The starting design was an antibody Fv directed at a bacterial heavy-metal-associated domain-containing protein. Every structure and effect described here was computed, and none was measured.

Target: MKELEIGVNGMNCGHCKMAVENELKDLSGVSNAEVSLEEKKVTVSLEDESLSVDKLYEAIEEAGFEPVK

Starting design: VH: QVQLQESGPGLVKPSETLSLTCTVSGGSISRGRWSWIRQPPGKGLEWIGYIYYSGSTSYNPSLKSRVTISVDTAKNQFSLNLNSVTAADTAVYYCARLPRKFRRLFNQDLGDPVWGQGTPVTVSS VL: DIVMTQSPLSLPVTPGEPASMSCRSSQSLEFSDFFNMVDWYLQKPGQSPQLLIYLNSFRDSGVSDRFSGSGSGTNFTLKISRVEAEDVGVYYCMQDRNRIFTFGPGTKVDIK

Predicted complex (target, then binder):
């Protein structure tokens, strides 16, 4: 199981954290996602290590925020 | 302002491939989620599929075996191919930018849904 | 797959009176305690669809406060507090919970 940290710009509220975490957890192959508002990042736990990082970026964008690539 | 315009033939013979192109202006296709939707005469809306600029796609399961959506970022366009058409595929075809509405709530640049005006396609037997 | 149904399919209305229509999903559209992944669109005659309500309860910019969305889980309602002639058209609910868009069959609103 692999963990990735992705910086995320624009998160400044509790609903922001929930949106990002849930969009990522809704992806097949993601077992967990945990946002730190303080550190402006999300830690993603991958069940499927072959999952493209582009899919993670798309999920963050669909939550309304900009991933740091 | 982002604008979308469908183009392609309005008449397609049965068993042939329907090919449509959507041209995006006033914004970049390299962001967002780009959809095709159709509406048969007098009937409701049916989503066909969407594509991200990365090439990542999702298709309506009822159409998946016949549908290909592609993107050309250099031309700022995305396209629909629907194989083996029948009279049941006669419809107005719309292209649209339809993000998940969290983008609407948190990031207005890509949050607005935008629809083309639609292009009628007839499959003549 | 998530199936969307709407009721009634035809809704004759009188200007000045309230109107209400419903949308049901075969699976929960809850994304969180606060958000349900259902939108409402209006397609006026001869026009492309336009967004009215997103995430169940948020009015799109420029949409009259006569429109309101409510409900949760699998049951959703669109209300018009006072119908106007310009409200004529077909109202579609649409779900985006599972990254597949599914439209309901529509509620056609006409003046009696």
């Amino acid at each position: 199981m692999k963990e990735l940290e992705i910086g995320v710009n624009g998160m400044n509220c509790g609903h922001c954290k929930m949106a990002v975490e849930n969009e990522l957890k809704d992806l097949s192959g993601v077992s967990n996602a945990e946002v730190s508002l303080e550190e402006k990042k999300v830690t993603v736990s991958l069940e499927d290590e072959s999952l493209s990082v582009d899919k993670l970026y798309e999920a963050i964008e669909e939550a309304g925020f900009e991933p740091v690539k | 302002q982002v604008q979308l315009q469908e183009s392609g033939p309005g008449l397609v013979k049965p068993s042939e491939t329907l090919s449509l192109t959507c041209t995006v202006s006033g914004g970049s296709i390299s962001r967002g989620r780009w959809s095709w939707i159709r509406q048969p005469p007098g009937k409701g809306l049916e989503w066909i599929g969407y594509i991200y600029y990365s090439g990542s796609t999702s298709y309506n399961p009822s159409l998946k075996s016949r549908v290909t959506i592609s993107v050309d970022t250099a031309k700022n366009q995305f396209s629909l191919n629907l194989n083996s058409v029948t009279a049941a595929d006669t419809a107005v075809y719309y292209c649209a930018r339809l993000p998940r509405k969290f983008r609407r709530l948190f990031n207005q640049d890509l949050g607005d849904p935008v629809w083309g005006q639609g292009t009628p396609v007839t499959v003549s037997s | 797959d998530i199936v969307m149904t709407q009721s009634p399919l035809s809704l004759p209305v009188t200007p000045g009176e309230p109107a209400s229509m419903s949308c049901r999903s075969s699976q929960s559209l809850e994304f969180s305690d606060f958000f349900n992944m259902v939108d409402w669109y209006l397609q006026k005659p001869g026009q492309s669809p336009q967004l009215l309500i997103y995430l169940n309860s948020f009015r799109d910019s420029g949409v009259s406060d006569r429109f309101s969305g409510s409900g949760s889980g699998t049951n959703f309602t669109l209300k018009i507090s006072r119908v106007e002639a310009e409200d004529v058209g077909v109202y579609y609910c649409m779900q985006d919970r599972n990254r597949i868009f599914t439209f309901g069959p529509g509620t056609k609103v006409d003046i009696k």

The prefixes H: and L: mark the heavy and light chains, numbered sequentially, and unprefixed residues belong to the target. CDR-H2 lay along the helix bearing K55, E58 and E62. In CDR-H3, H:F102 met A19 and A63, while H:F106 met H15 and F65. CDR-L1 covered the helical stretch from H15 to E23, and CDR-L3 paired arginines with E23 and D26. Each candidate was made from the incumbent, the best design so far, and compared with it.

## Candidate 1: L:R99E

Relative to the starting design, L:R99E weakened the predicted association with the target. This CDR-L3 arginine had formed a salt bridge with E23 and a hydrogen bond to its backbone. The mutant could not be placed reliably, but a glutamate would probably be repelled by that acidic patch.

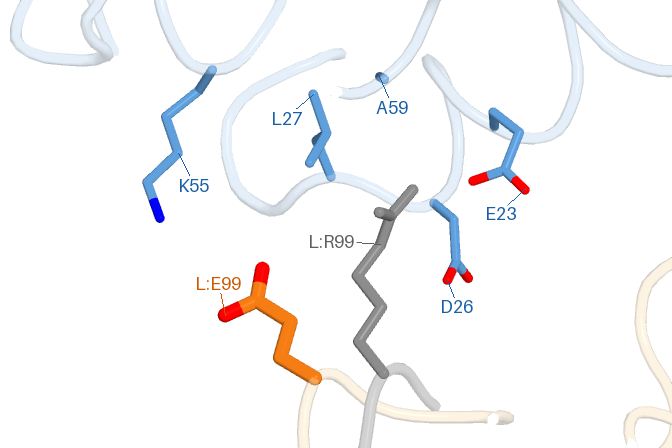
L:R99E near E23, D26 and L27, with the old side chain gray, the new one orange and target residues blue. Throughout, dashed lines are the polar contacts of just the one model drawn; the text goes by what most predictions agree on, which may be fewer bonds.

## Candidate 2: L:S32L

With L:S32L, recognition of the target was expected to deteriorate. The CDR-L1 serine had rested against M18. Leucine would ordinarily suit a methionine neighbor, and without a dependable model of the complex its cost remained unexplained.

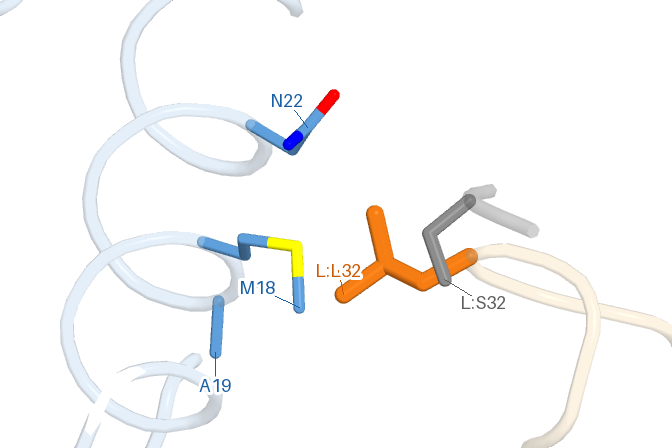
L:S32L beside M18, A19 and N22.

## Candidate 3: H:Y52R/L:F35Y/L:R97Y

The binder with H:Y52R/L:F35Y/L:R97Y was predicted to underperform the incumbent. H:Y52 in CDR-H2 had lain against E58 and E62, hydrogen bonding to the latter. L:F35 in CDR-L1 had grazed H15, and L:R97 in CDR-L3 had paired with D26. The new placement was uncertain, and although tyrosine cannot supply that salt bridge, no single mutation could be blamed.

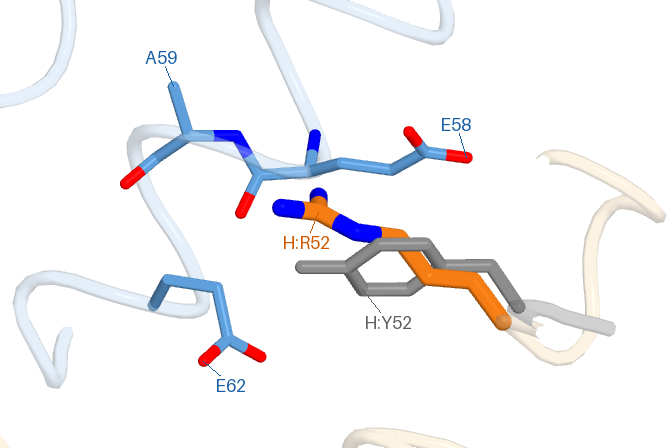
H:Y52R near E58, A59 and E62, with the variant laid onto the earlier pose.

## Candidate 4: H:P99I

With H:P99I, the modelled hold on the target tightened, and this candidate became the incumbent. Neither residue at this CDR-H3 position made lasting target contact. Elsewhere, H:R31 gained packing and a salt bridge with E61, H:Y52 moved its hydrogen bond from E62 to E61, and H:S54 lost its bond to E58. Releasing the proline's backbone constraint may have let the loops settle differently.

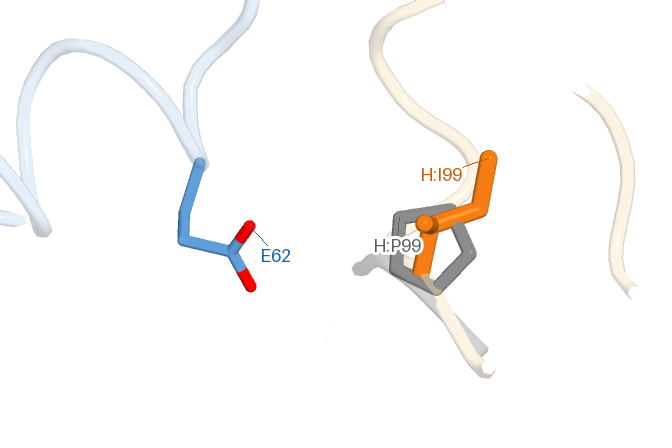
H:P99I shown with E62.

## Candidate 5: H:Q108K

H:Q108K weakened the computed association relative to the new incumbent. The CDR-H3 glutamine had leaned on G64, whereas lysine found no stable partner. H:S54 regained its bond to E58, but packing between H:R31 and E61 and between L:R99 and L27 disappeared. Added positive charge apparently offered little without an acid to pair with.

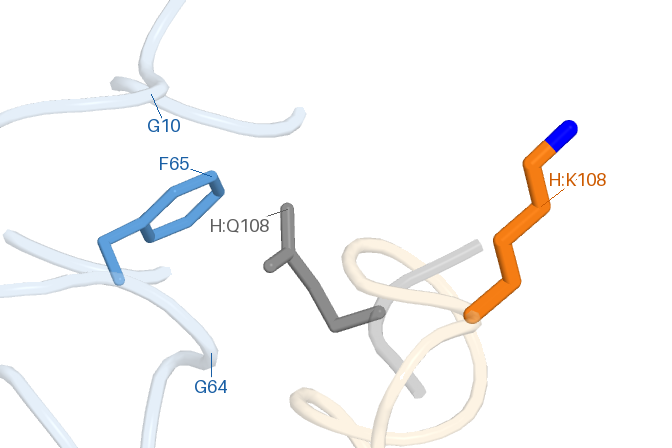
H:Q108K near G10, G64 and F65.

## Candidate 6: H:Y53H/H:R100N/L:R99G

Recognition was predicted to deteriorate with H:Y53H/H:R100N/L:R99G. In CDR-H2, histidine only brushed E61, where tyrosine had hydrogen bonded to both E61 and K69. In CDR-H3, asparagine bonded to E62 and the E61 backbone but gave up the arginine's salt bridge with E23. Glycine in CDR-L3 also abandoned E23. Leaving that acid without either arginine was a plausible cause, although H:F106 also lost H15 and A19.

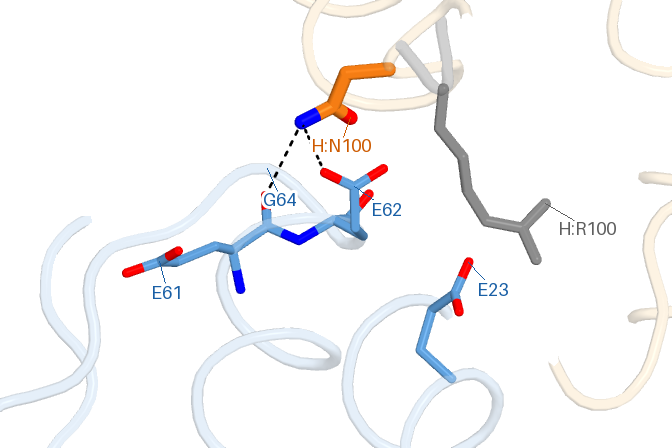
H:R100N among E23, E61, E62 and G64.

## Candidate 7: L:F31W

The binder with L:F31W roughly matched the incumbent in the predictions and was not retained. Tryptophan kept this CDR-L1 position's contacts with N22 and E23 and extended to A19, while L:F34 lost M18. The helix face seemed to accommodate a larger ring without rewarding it.

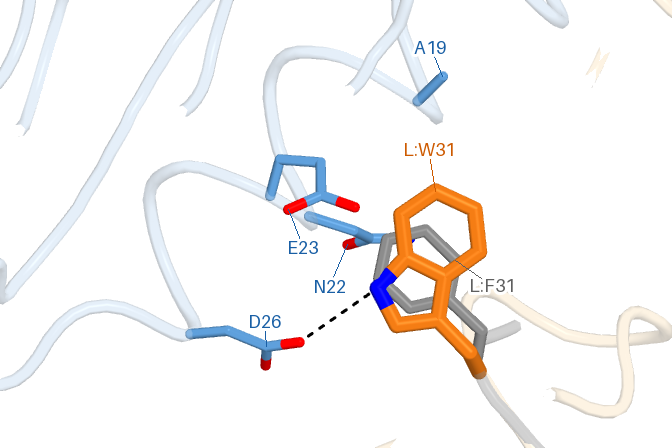
L:F31W against A19, N22, E23 and D26.

## Candidate 8: H:Y52T

With H:Y52T, the predicted hold loosened. The CDR-H2 tyrosine had spanned E58 and E62 and hydrogen bonded to E61, whereas threonine bonded only to E58. H:Y53 and H:S54 also gathered around E58, and H:Y53 lost K69. Threonine was probably too short to serve the whole acidic cluster.

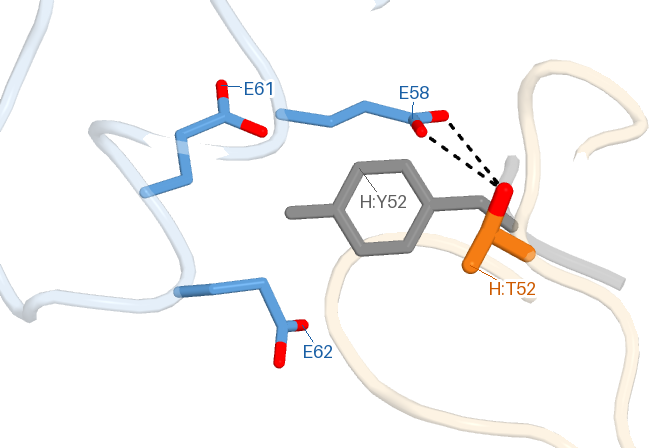
H:Y52T facing E58, E61 and E62.

## Candidate 9: H:Q108K/H:L110P/L:S32F

Relative to the incumbent, H:Q108K/H:L110P/L:S32F strengthened the predicted association, and all three mutations were carried forward. In CDR-L1, phenylalanine covered M18, A19 and N22, where serine had reached only M18. In CDR-H3, lysine again forfeited G64, and position 110 stayed clear of the target. New hydrogen bonds joined H:N107 to the G64 backbone and L:D33 to H15.

The flat ring offered the most direct explanation, particularly as H:Q108K alone had been unfavorable, but its effect was not separated from the proline's.

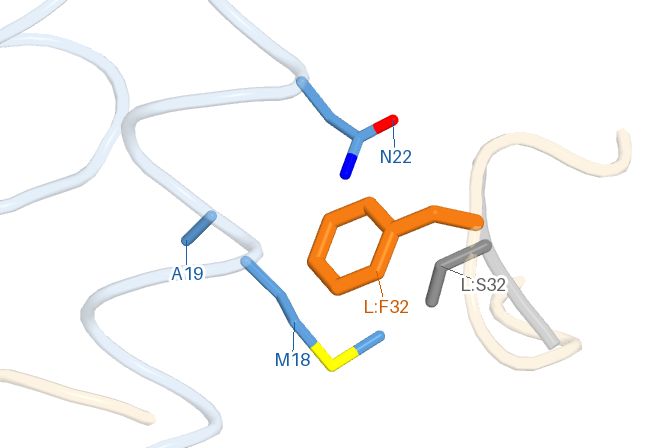
L:S32F against M18, A19 and N22.

## Candidate 10: L:F31L

With L:F31L, recognition was expected to deteriorate. This CDR-L1 phenylalanine now lay across N22, E23 and D26, and leucine held none of them consistently. The recently gained bonds from H:N107 and L:D33 also vanished. Together with the tolerance of tryptophan, this suggested a need for a broad aromatic surface beyond hydrophobicity alone.

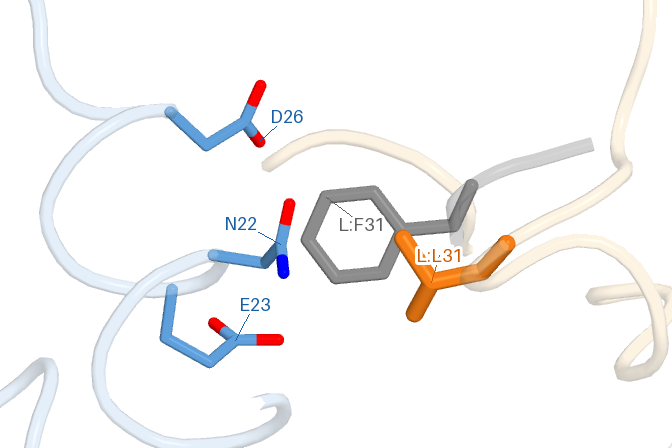
L:F31L near N22, E23 and D26.

## Candidate 11: H:Y52L

The binder with H:Y52L was predicted to underperform the incumbent by a wide margin. Leucine kept contact with E58 but lost E62 and the hydrogen bond to E61, and its CDR-H2 neighbors lost contacts with E61 and K55. A side chain with neither the reach nor the polar tip of tyrosine appeared poorly suited to these carboxylates.

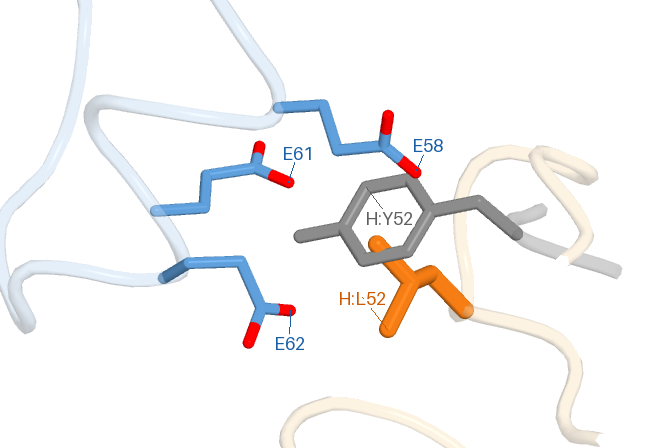
H:Y52L facing E58, E61 and E62.

## Candidate 12: H:R31H

With H:R31H, the computed hold was essentially unchanged, and the incumbent stood. Histidine preserved this CDR-H1 position's packing against E61 but not its salt bridge with E66. H:R103 took over that pairing, which may explain why the loss was tolerated.

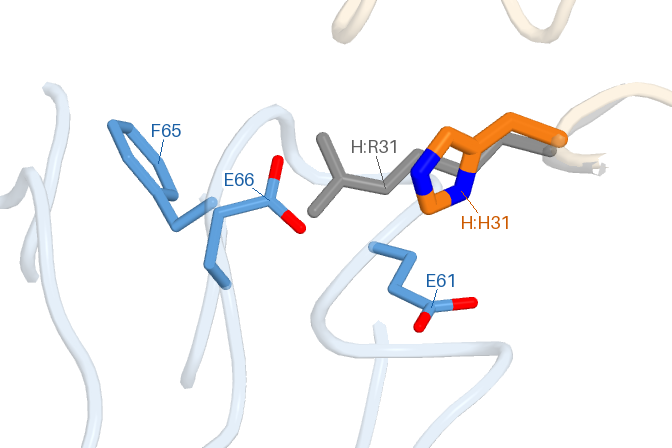
H:R31H near E61, F65 and E66.

## Candidate 13: H:F102L

H:F102L strengthened the modelled association and was kept. The CDR-H3 phenylalanine had by then only skimmed E23, E62 and A63, whereas leucine settled against E23. H:R33 gained contact with E62, and hydrogen bonds formed from H:Y50 to E58 and from the H:T57 backbone to K55. The smaller side chain may have allowed the heavy chain to seat more closely.

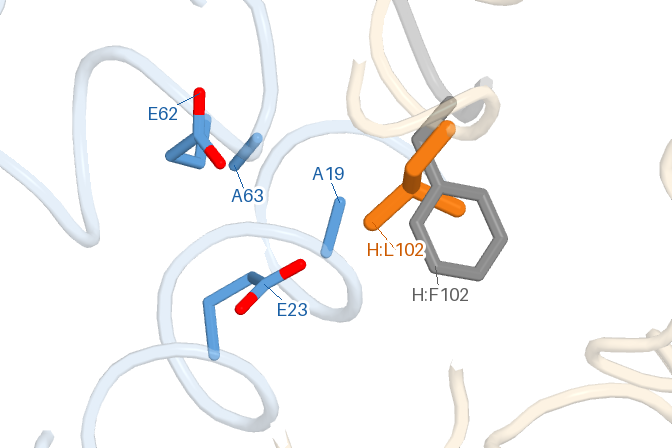
H:F102L among A19, E23, E62 and A63.

## Candidate 14: H:R31Y/H:Y52K/L:R97K

Recognition was predicted to continue about unaltered with H:R31Y/H:Y52K/L:R97K, which was not adopted. The pose shifted. In CDR-H1, tyrosine gave up salt bridges with E61 and E66 but hydrogen bonded to E62 and removed a positive charge from beside K69. In CDR-H2, lysine lay along E58 and formed a salt bridge with E62, while lysine in CDR-L3 lost D26. Gains and losses may have cancelled, with lysine at H:52 supplying the length and polar tip that leucine lacked.

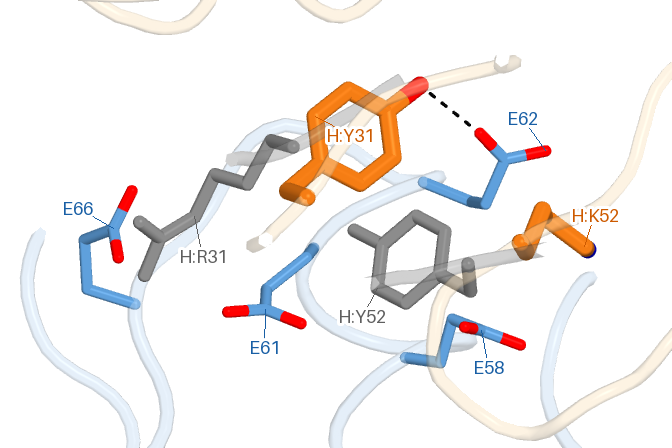
H:Y52K and H:R31Y near E58, E61, E62 and E66.

## Candidate 15: H:S54A/H:L102S/L:R97E

The binder with H:S54A/H:L102S/L:R97E fell far below the incumbent in the predictions. The replaced residues had contacted D54 from CDR-H2, E23 from CDR-H3 and D26 from CDR-L3, respectively. No trustworthy arrangement emerged. Repulsion between the new glutamate and D26 was a likely contributor, as was the loss of the leucine's bulk, but neither was tested alone.

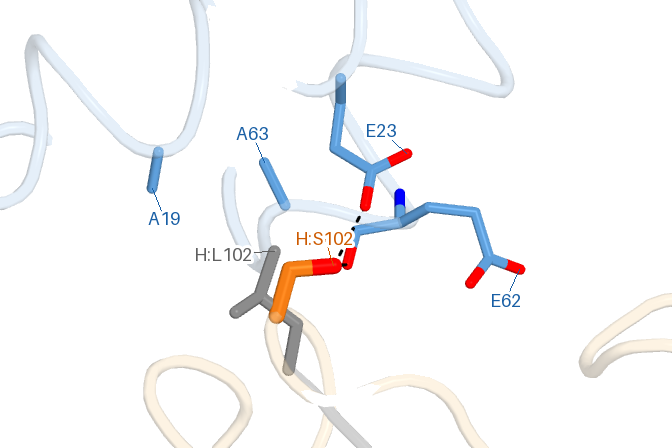
H:L102S near A19, E23, E62 and A63.

## Candidate 16: H:R100T/H:R103L/L:F32Y

With H:R100T/H:R103L/L:F32Y, the predicted hold loosened sharply. In CDR-H3, threonine lost the salt bridge with E23 and scarcely reached E62, while leucine kept G64 but lost E62 and the bond to the E61 backbone. In CDR-L1, tyrosine retained M18 and N22, adding a hydrogen bond to N22 but losing A19. Removing both arginines from an acidic surface seemed the likelier cause, although the mutations were not separated.

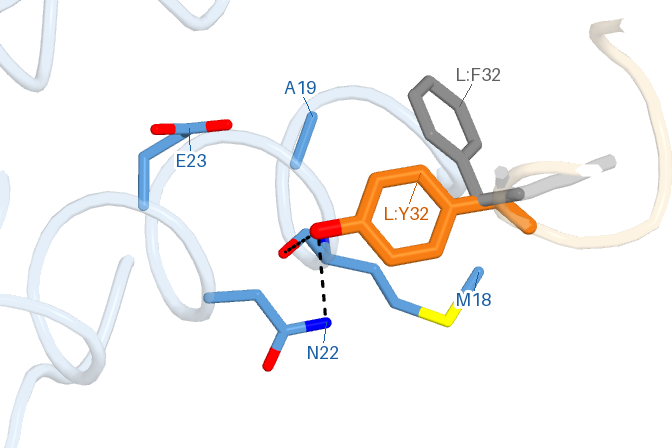
L:F32Y near M18, A19, N22 and E23, with the old binder laid onto the new pose.

## Candidate 17: L:I100P

Relative to the incumbent, L:I100P greatly weakened the computed association. This CDR-L3 isoleucine had no persistent target contact, and the mutant could not be positioned with confidence, so contacts gave no explanation. Proline may have distorted the loop that presented L:R97 and L:R99.

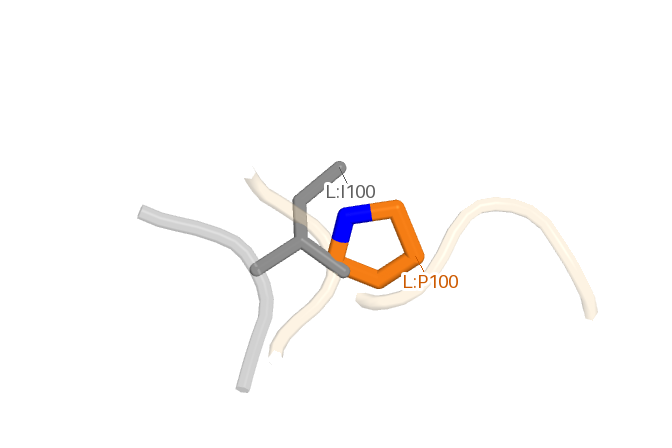
L:I100P with the variant laid onto the earlier pose and no target residue close enough to draw.

## Candidate 18: L:M37Y

With L:M37Y, recognition was expected to deteriorate. The CDR-L1 methionine had stood apart from the target, and tyrosine made only glancing contact with E23. L:F31 lost E23, and L:D33 lost its bond to H15, suggesting that the added bulk disturbed the loop.

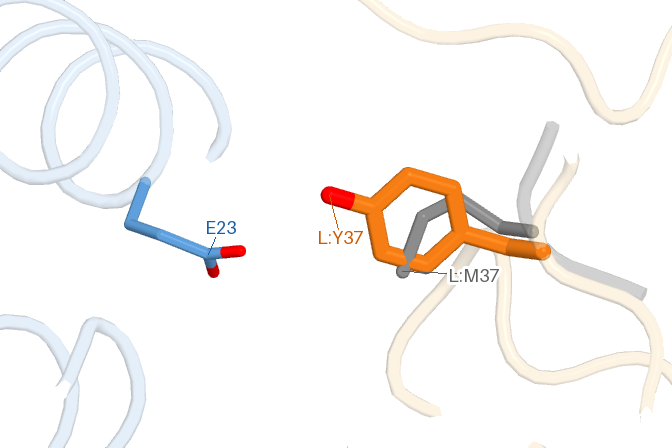
L:M37Y near E23.

## The resulting design and the target's preferences

The best design was candidate 13, carrying H:P99I/H:F102L/H:Q108K/H:L110P/L:S32F. It was predicted to bind far better than the start, with moderate confidence in the modelled interface.

Final design: VH: QVQLQESGPGLVKPSETLSLTCTVSGGSISRGRWSWIRQPPGKGLEWIGYIYYSGSTSYNPSLKSRVTISVDTAKNQFSLNLNSVTAADTAVYYCARLIRKLRRLFNKDPGDPVWGQGTPVTVSS VL: DIVMTQSPLSLPVTPGEPASMSCRSSQSLEFFDFFNMVDWYLQKPGQSPQLLIYLNSFRDSGVSDRFSGSGSGTNFTLKISRVEAEDVGVYYCMQDRNRIFTFGPGTKVDIK

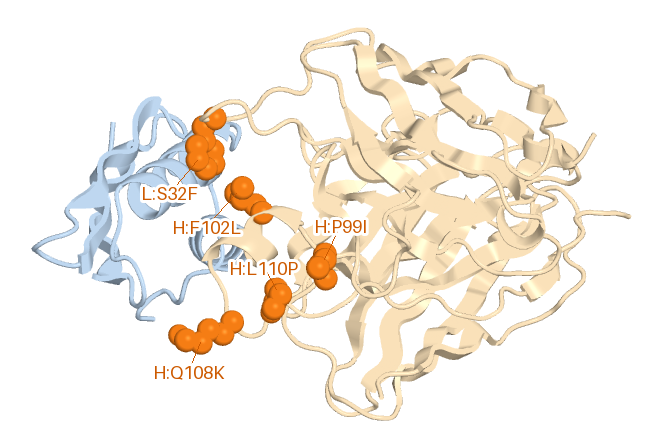
The whole final complex, with the target pale blue, the binder pale orange and side chains that differ from the start as orange spheres.

The predictions favored positive charge placed directly against the target's acids: arginines at L:99 and H:100 for E23, at L:97 for D26, and at H:33 and H:103 beside E61 and E62. Of these, only L:99 was mutated alone. The cluster of E58, E61 and E62 appeared to want a long side chain with a polar tip at H:52, with tyrosine best supported, while H:31 was more permissive.

The face running from H15 to D26 favored an aromatic ring at L:31, and the best design also placed phenylalanines on it at L:32 and H:106. Leucine was preferred to phenylalanine at H:102, and isoleucine to proline at H:99, away from the contact surface.

The predictions argued against acids facing E23 or D26, threonine or leucine at H:52, leucine at L:31 or L:32, tyrosine at L:37 and proline at L:100.